Q: The target is a SIR2-like domain-containing protein: MNDTNDIERAKAWIEHADAILITASNGLSISEGYHIFANNNDFKEKFKLFNEQLGIQNIVQGLFYNYPSEGMRILFFQTLIKYMITDYSGSSVFYNLKKIIGTKDYFILTSNGDTHFQINKFDKDKIFEIEGNFYNGLYRDFKSIENQQLLFKQFLETYRNKKLVILELGIGKRNTLIKAPIMDLVYNEAVYRYITFNLPQEIYINKNIENQSIAIEGEINKTLKELLK

The starting binder is a nanobody, numbered sequentially like the target: QVQLVESGGGLVQAGGSLRLSCAASGRTFNLYIMGWFRQAPGKERESVAAIYLKLGITHYADSVKGRFTISRDNSKNTVYLQMNSLKPEDTAVYYCAASETSPLMPTREYDYWGQGTQVTVSS

Predicted complex (target, then binder):
Amino acid sequence: MNDTNDIERAKAWIEHADAILITASNGLSISEGYHIFANNNDFKEKFKLFNEQLGIQNIVQGLFYNYPSEGMRILFFQTLIKYMITDYSGSSVFYNLKKIIGTKDYFILTSNGDTHFQINKFDKDKIFEIEGNFYNGLYRDFKSIENQQLLFKQFLETYRNKKLVILELGIGKRNTLIKAPIMDLVYNEAVYRYITFNLPQEIYINKNIENQSIAIEGEINKTLKELLK
Amino acid sequence: QVQLVESGGGLVQAGGSLRLSCAASGRTFNLYIMGWFRQAPGKERESVAAIYLKLGITHYADSVKGRFTISRDNSKNTVYLQMNSLKPEDTAVYYCAASETSPLMPTREYDYWGQGTQVTVSS
């Protein structure tokens, strides 16, 4: 249960921010009903061929599998794109996130490859897909990520010594690809603020930024609504 | 598959400066983080500074913050540690380290280490 004081403090931080940095990982996908680490009914149905022929038991295993043929690899990515992109119709979490951002400048740093930020009309020039997206994997072409990386670094330089608020969406305590460097960034800049949204068991805030941080516990769609009046 | 070679150590008077270099060779495109550690005689090895290569974000130990700067040469696989306002307490063997990240869980320990370079700060 989130403390009312913490919700009001988070609102005040966002209201006074010069810009918002959104960070996202698997927990955001889970909030939309996509469980890429699970051997669930969706996986068993839609990826049956890969389980039966290759022993793949979840989407993540498929993403990093060493396929016996290029045709099999391409088929996996095409199946994944159909499941998570082609058949995807959007979700309310992005509408709520846009309302929280309002008219403020923003940037998105994500390890998700499903392009859901783009599909939900976030500016493609304000997204850094640090591991690429599923199309980059399908076509083995990661050139677009270099430009995304450049734009991200320019965003950070622009907001050095400014009131930057980080909204961390569903990045678990054990995932350090984004979480660890972002906590170091917050530590480096005393005016930065860090608001992390996750389930209680996944919440982690480094001791050295506790005074710059708020944890908001719960499912992301619900907790984003709590920040909106 | 990655080799790290430090250079730039030496003897310097207190208040002086040194610049350490760490050249990485081999299959370096998967490196996620590079950093500097140091070990003084009779002490445990400690982290000094690190840089997250894809993000350009840096980290510093409290004891060196404001005096040391870690940076990267964009045209080479080389990381530098600029050490200013050196103190006798900075005397140590300095090690370069680097790590790749796991797609699922980045390692907490660095995968690759250099041989070390001695820095001695006289009073």

A: All structures and outcomes here come from computation, not from experiment.

Q: After the binder's H59→L substitution, does binding go down?

A: No, it is predicted to go up. In CDR2, H59 hydrogen-bonds to the target's D184. Leucine gives up that bond but rests against both D184 and N188. The pose also shifts: binder Y32 moves from target L177 to T176, and binder I57 reaches target F152. The gain may come from this resettling as much as from leucine itself. This mutant becomes the parent.

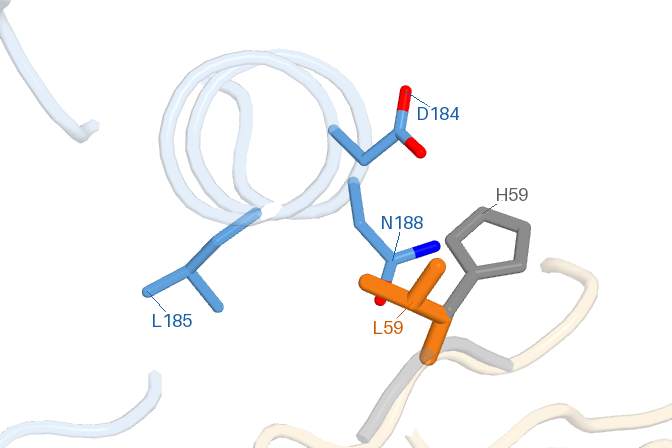
H59→L near target D184 and N188, with the old binder laid onto the new pose, the old side chain gray, the new one orange and target residues blue. Each close-up shows one of several predicted models, with close polar atoms joined by dashes; some don't hold up in repeat predictions, and the text doesn't count them.

Q: Any binding benefit from Y52→F?

A: None, it's a large predicted liability. This CDR2 ring still lies against the target's P181 and D184, but without the hydroxyl it cannot hydrogen-bond to D184. Bonds from binder Y32 and T58 to target T176 and R160 also disappear. The aspartate probably needs a polar partner beside the ring, and the parent keeps tyrosine.

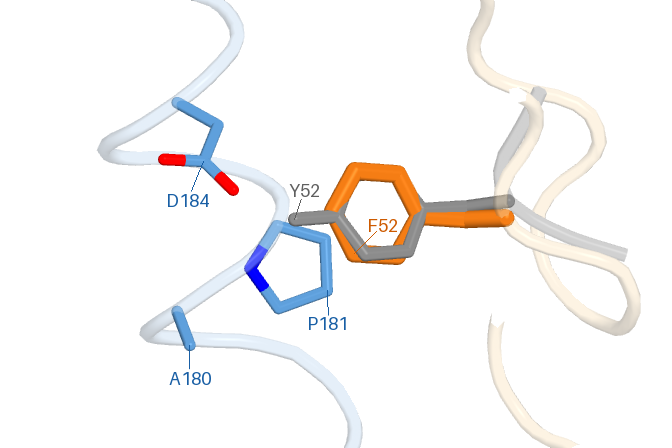
Y52→F beside target A180, P181 and D184.

Q: Are Y32→L, L55→I and M105→W together bad news for binding?

A: No, they're predicted to be good news. In CDR3, M105 has no steady contact, whereas tryptophan lies against the target's D184 and Y187 and bonds to D184 through its backbone. In CDR2, I55 keeps leucine's hydrophobic contacts with target L109, I130 and P181. In CDR1, L32 loses tyrosine's hydrogen bond to target T176. The broad tryptophan ring is a plausible source of the gain, though this mutant doesn't isolate it. All three carry forward.

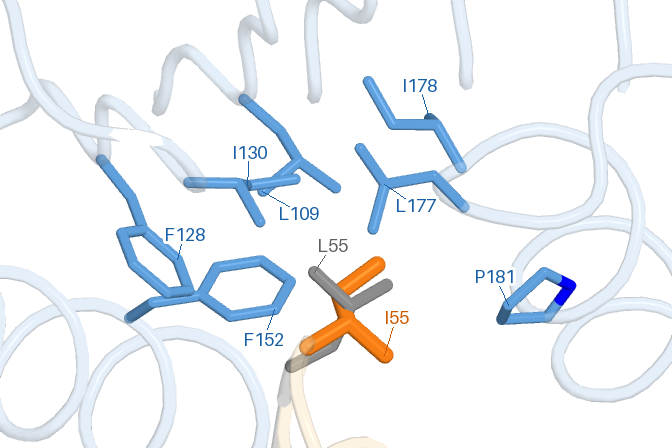
L55→I among target L109, I130 and P181.

Q: Does binding drop after L104→D?

A: No, it is expected to stay level. In CDR3, L104 only grazes the target's D184 and N206. Aspartate adds a hydrogen bond to N206 but brings a negative charge near D184, so the two effects may cancel. The parent stays as it is.

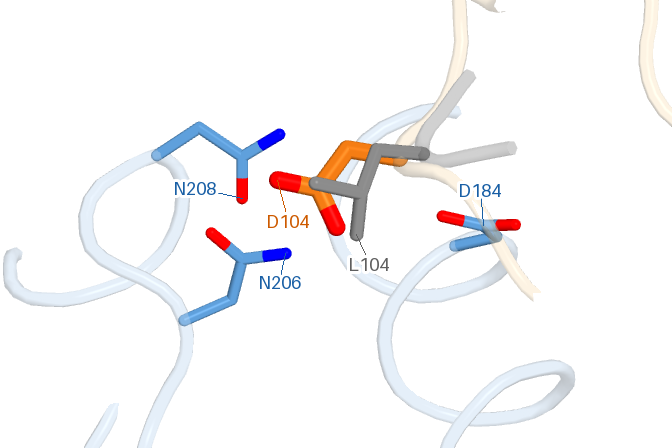
L104→D near target D184, N206 and N208.

Q: Any benefit from combining K54→R, I55→L and L59→H?

A: No predicted benefit, and no harm. In CDR2, arginine keeps the backbone bond to the target's Q149 but loses lysine's salt bridge to E131 and its contact with I130. Binder L55 touches the same residues as I55. Histidine regains its bond to target D184, while framework residues Y60 and K65 lose theirs to target N188. Gains and losses may balance, and none of the three is kept.

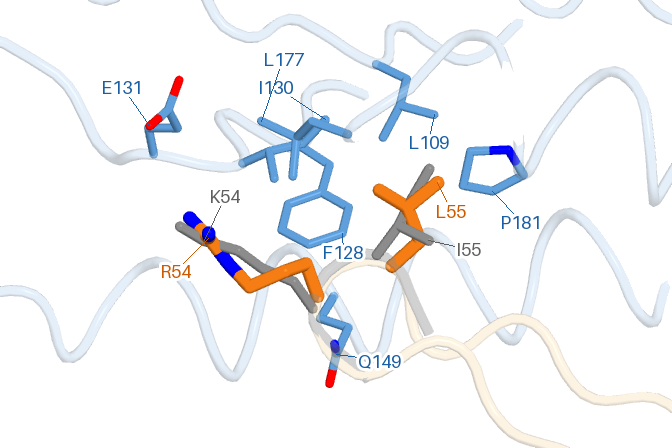
I55→L and K54→R with target L109, I130, E131 and Q149.

Q: Is Y52→K with L104→F bad news for binding?

A: Yes, very bad news in the prediction. The mutant can't be placed on the target with confidence, so there are no new contacts to interpret. Lysine removes the ring and hydroxyl that engage target P181 and D184, which fits the sensitivity seen with Y52→F, but the phenylalanine at 104 could contribute too. Both are dropped.

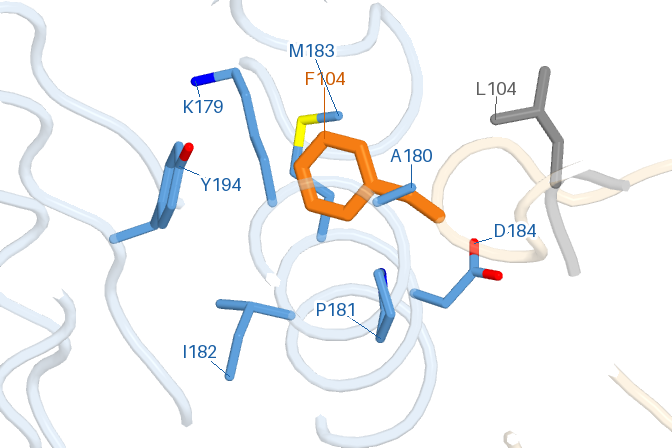
L104→F, with the mutant laid onto the parent's pose, near target A180, M183 and D184.

Q: After I55→L and I57→Q, does binding go down?

A: Yes, predicted binding falls steeply, and the pose is different. The parent's I57, in CDR2, sits among the target's hydrophobic F152, P181, I182 and L185. Glutamine lies by T176 and A180 instead, while binder residue 55 moves over to target M183, D184, Y187 and N206. Since leucine at 55 fits the usual site in earlier designs, the polar amide at 57 is the likelier cause. The parent stands.

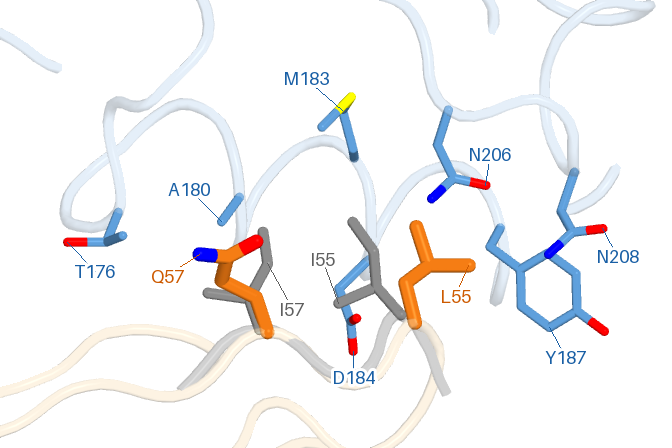
I55→L and I57→Q near target T176, A180, D184 and Y187, with the old binder laid onto the new pose.

Q: Any binding benefit from G56→I?

A: Neither benefit nor harm is predicted. This CDR2 glycine hardly reaches the target's Q149, and isoleucine settles against it. Binder I55 gains target F128, while binder I57 loses target F152. There seems to be room for a side chain here but little reward, so glycine stays.

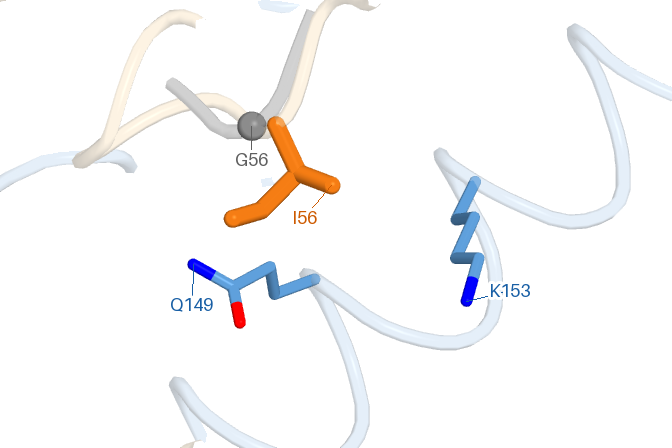
G56→I beside target Q149 and K153.

Q: Are I55→M and I57→F bad news for binding?

A: Yes, modelled binding is far weaker. Methionine keeps isoleucine's partners and adds the target's F152, I178 and I182. Phenylalanine loses F152 and I182 and picks up L156, and binder K54 loses target L177. The two larger-reaching side chains may compete for one hydrophobic patch, so touching more residues need not mean a better fit. Neither is kept.

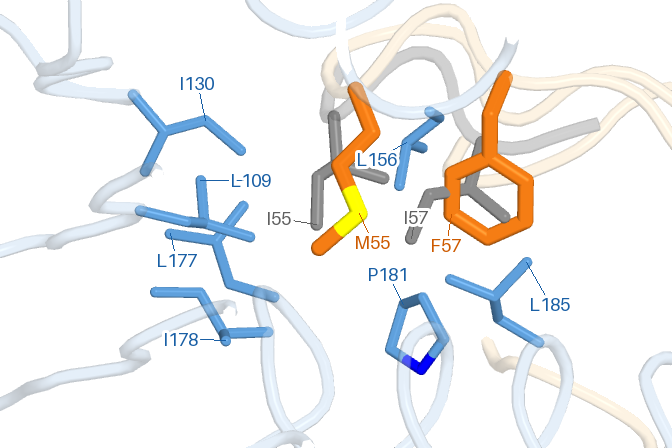
I55→M and I57→F among target L109, I130, L156, P181 and L185.

Q: With T101→S and L104→P, does binding go down?

A: No, it is computed to go up instead. Proline rests against the target's N206, which leucine only brushes, and its ring may also steady CDR3. Binder residue 101 has no lasting contact before or after, though serine could affect the loop indirectly. The credit belongs to the pair, and both enter the parent.

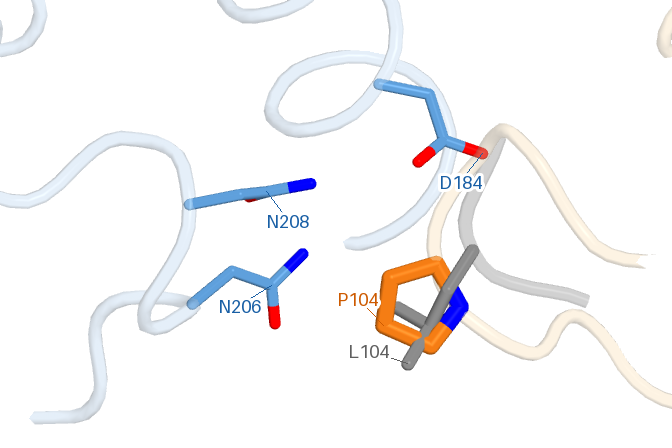
L104→P near target D184, N206 and N208.

Q: Any benefit from W105→V?

A: None, it's a predicted liability. Tryptophan covers the target's D184 and Y187, and its backbone bonds to D184 and N208. Valine holds none of these contacts, and binder P104 loses target N206 too. This single substitution suggests that the large ring keeps this stretch of CDR3 against the target. W105 stays.

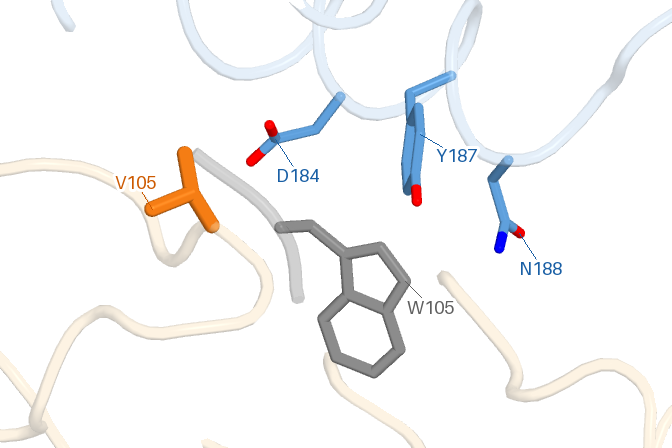
W105→V beside target D184, Y187 and N188.

Q: Is the combination of I55→V, G56→H and L59→F bad news?

A: Yes, very bad news for predicted binding. Valine keeps the same partners, histidine adds a hydrogen bond to target Q149, and phenylalanine adds target L185. However, binder I57 loses target I182, and binder Y60 and K65 lose their bonds to target N188. Extra bulk may disturb how CDR2 sits, but no one substitution can be blamed. The parent is unchanged.

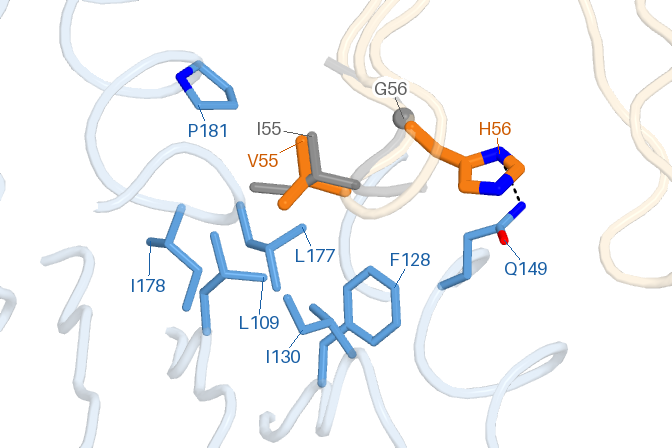
I55→V and G56→H with target L109, I130, Q149 and P181.

Q: After Y52→F and I57→F, does binding fall?

A: Yes, it is predicted to fall sharply. Binder residue 52 again loses its hydrogen bond to target D184, and the ring at 57 again trades target F152 and I182 for L156. Y52→F is very costly alone, so this says little about I57→F except that it offers no rescue. Both are discarded.

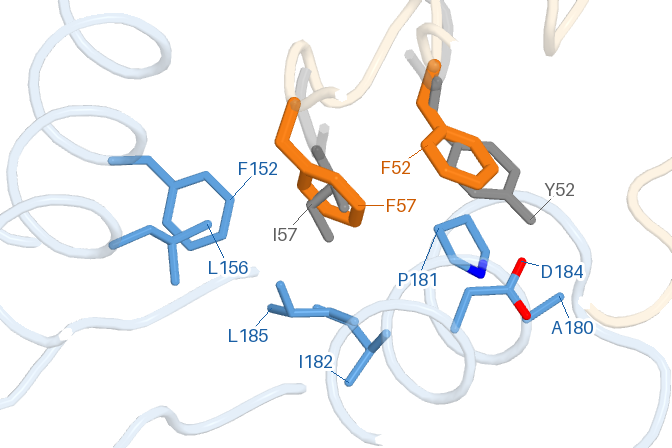
Y52→F and I57→F among target F152, L156, P181 and D184.

Q: Any binding benefit from L32→S, L59→H and P104→R?

A: None, together they're a large predicted liability. Serine loses a faint touch on the target's T176, and arginine only skims N206, where proline sits closely. Histidine bonds to target N188, but binder Y60 and K65 no longer do. An earlier mutant loses those same bonds with H59 and stays level, so they are unlikely to be the whole explanation. None carries forward.

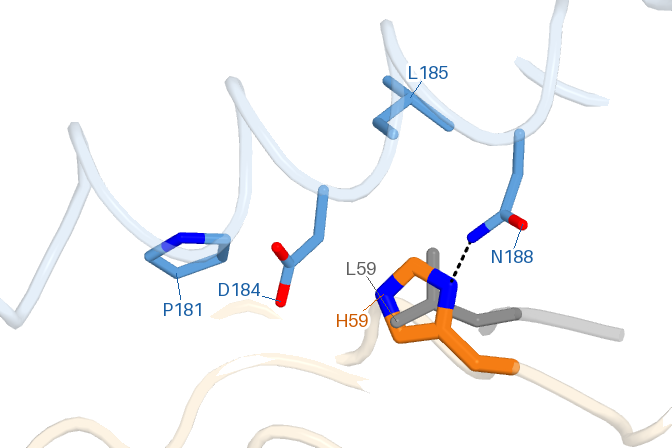
L59→H near target D184, L185 and N188.

Q: Is I55→V with S102→A bad news for binding?

A: No, neither good nor bad in the prediction. Valine still reaches the target's L109, I130 and P181, and CDR3 residue 102 scarcely meets target T176 and A180 either way. This hints that the earlier loss with V55 owes more to the accompanying substitutions at 56 and 59. The parent is retained.

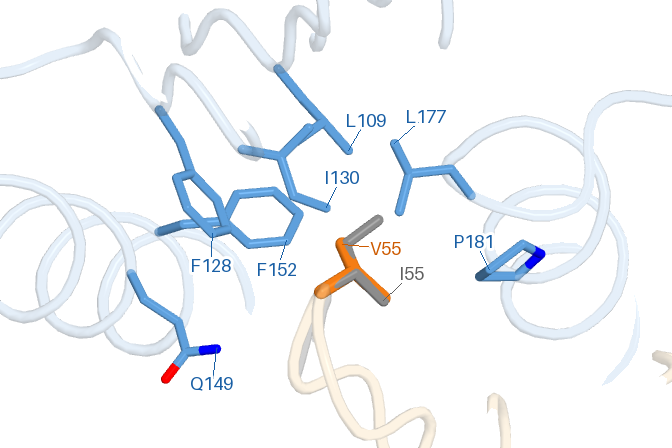
I55→V among target L109, I130 and P181.

Q: After G56→Y, W105→N and P106→L, does binding go down?

A: Yes, it is expected to go down. Tyrosine gains contact with the target's Q149 and K153, but CDR3 lets go: asparagine only grazes target D184, leucine loses proline's contact with target Y187, and binder P104 leaves target N206. The resemblance to W105→V suggests that losing the ring matters here too. These substitutions are not kept.

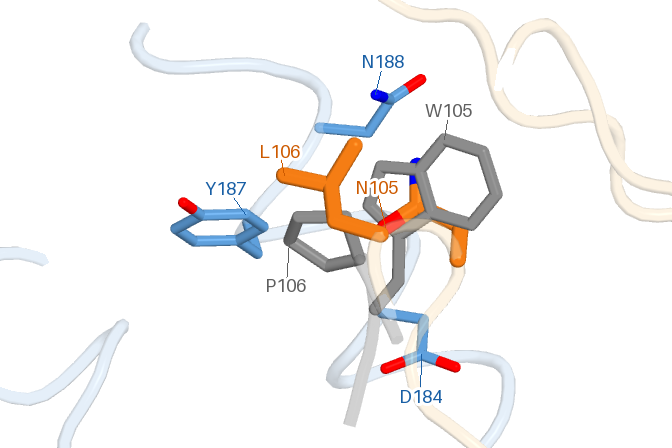
W105→N and P106→L near target D184, Y187 and N188.

Q: Which design is best overall?

A: The parent carrying Y32→L, L55→I, H59→L, T101→S, L104→P and M105→W. Its interface is modelled with confidence, and its predicted binding is far better than the starting design's. Its sequence is: QVQLVESGGGLVQAGGSLRLSCAASGRTFNLLIMGWFRQAPGKERESVAAIYLKIGITLYADSVKGRFTISRDNSKNTVYLQMNSLKPEDTAVYYCAASESSPPWPTREYDYWGQGTQVTVSS

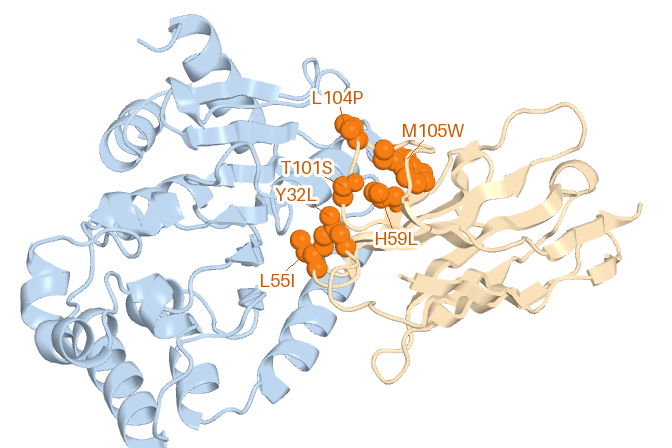
The whole final complex, with the target pale blue, the binder pale orange and side chains that differ from the start as orange spheres.

Q: What does this target want from a binder?

A: The predictions favor compact aliphatic side chains in CDR2 against the hydrophobic patch around target P181. That means isoleucine at 57 and isoleucine at 55, where leucine and valine also appear tolerated. They favor tyrosine at 52, with its hydroxyl bonding to target D184, and leucine at 59, alongside framework hydrogen bonds to target N188. Binder K54 supplies a salt bridge to target E131, though that may be dispensable.

In CDR3, they favor tryptophan at 105 against target D184 and Y187, flanked in the best design by prolines. They argue against removing the Y52 hydroxyl or shrinking W105. Less certainly, since the substitutions come in groups, they also disfavor a polar residue at 57 and bulky rings at 57 or 59.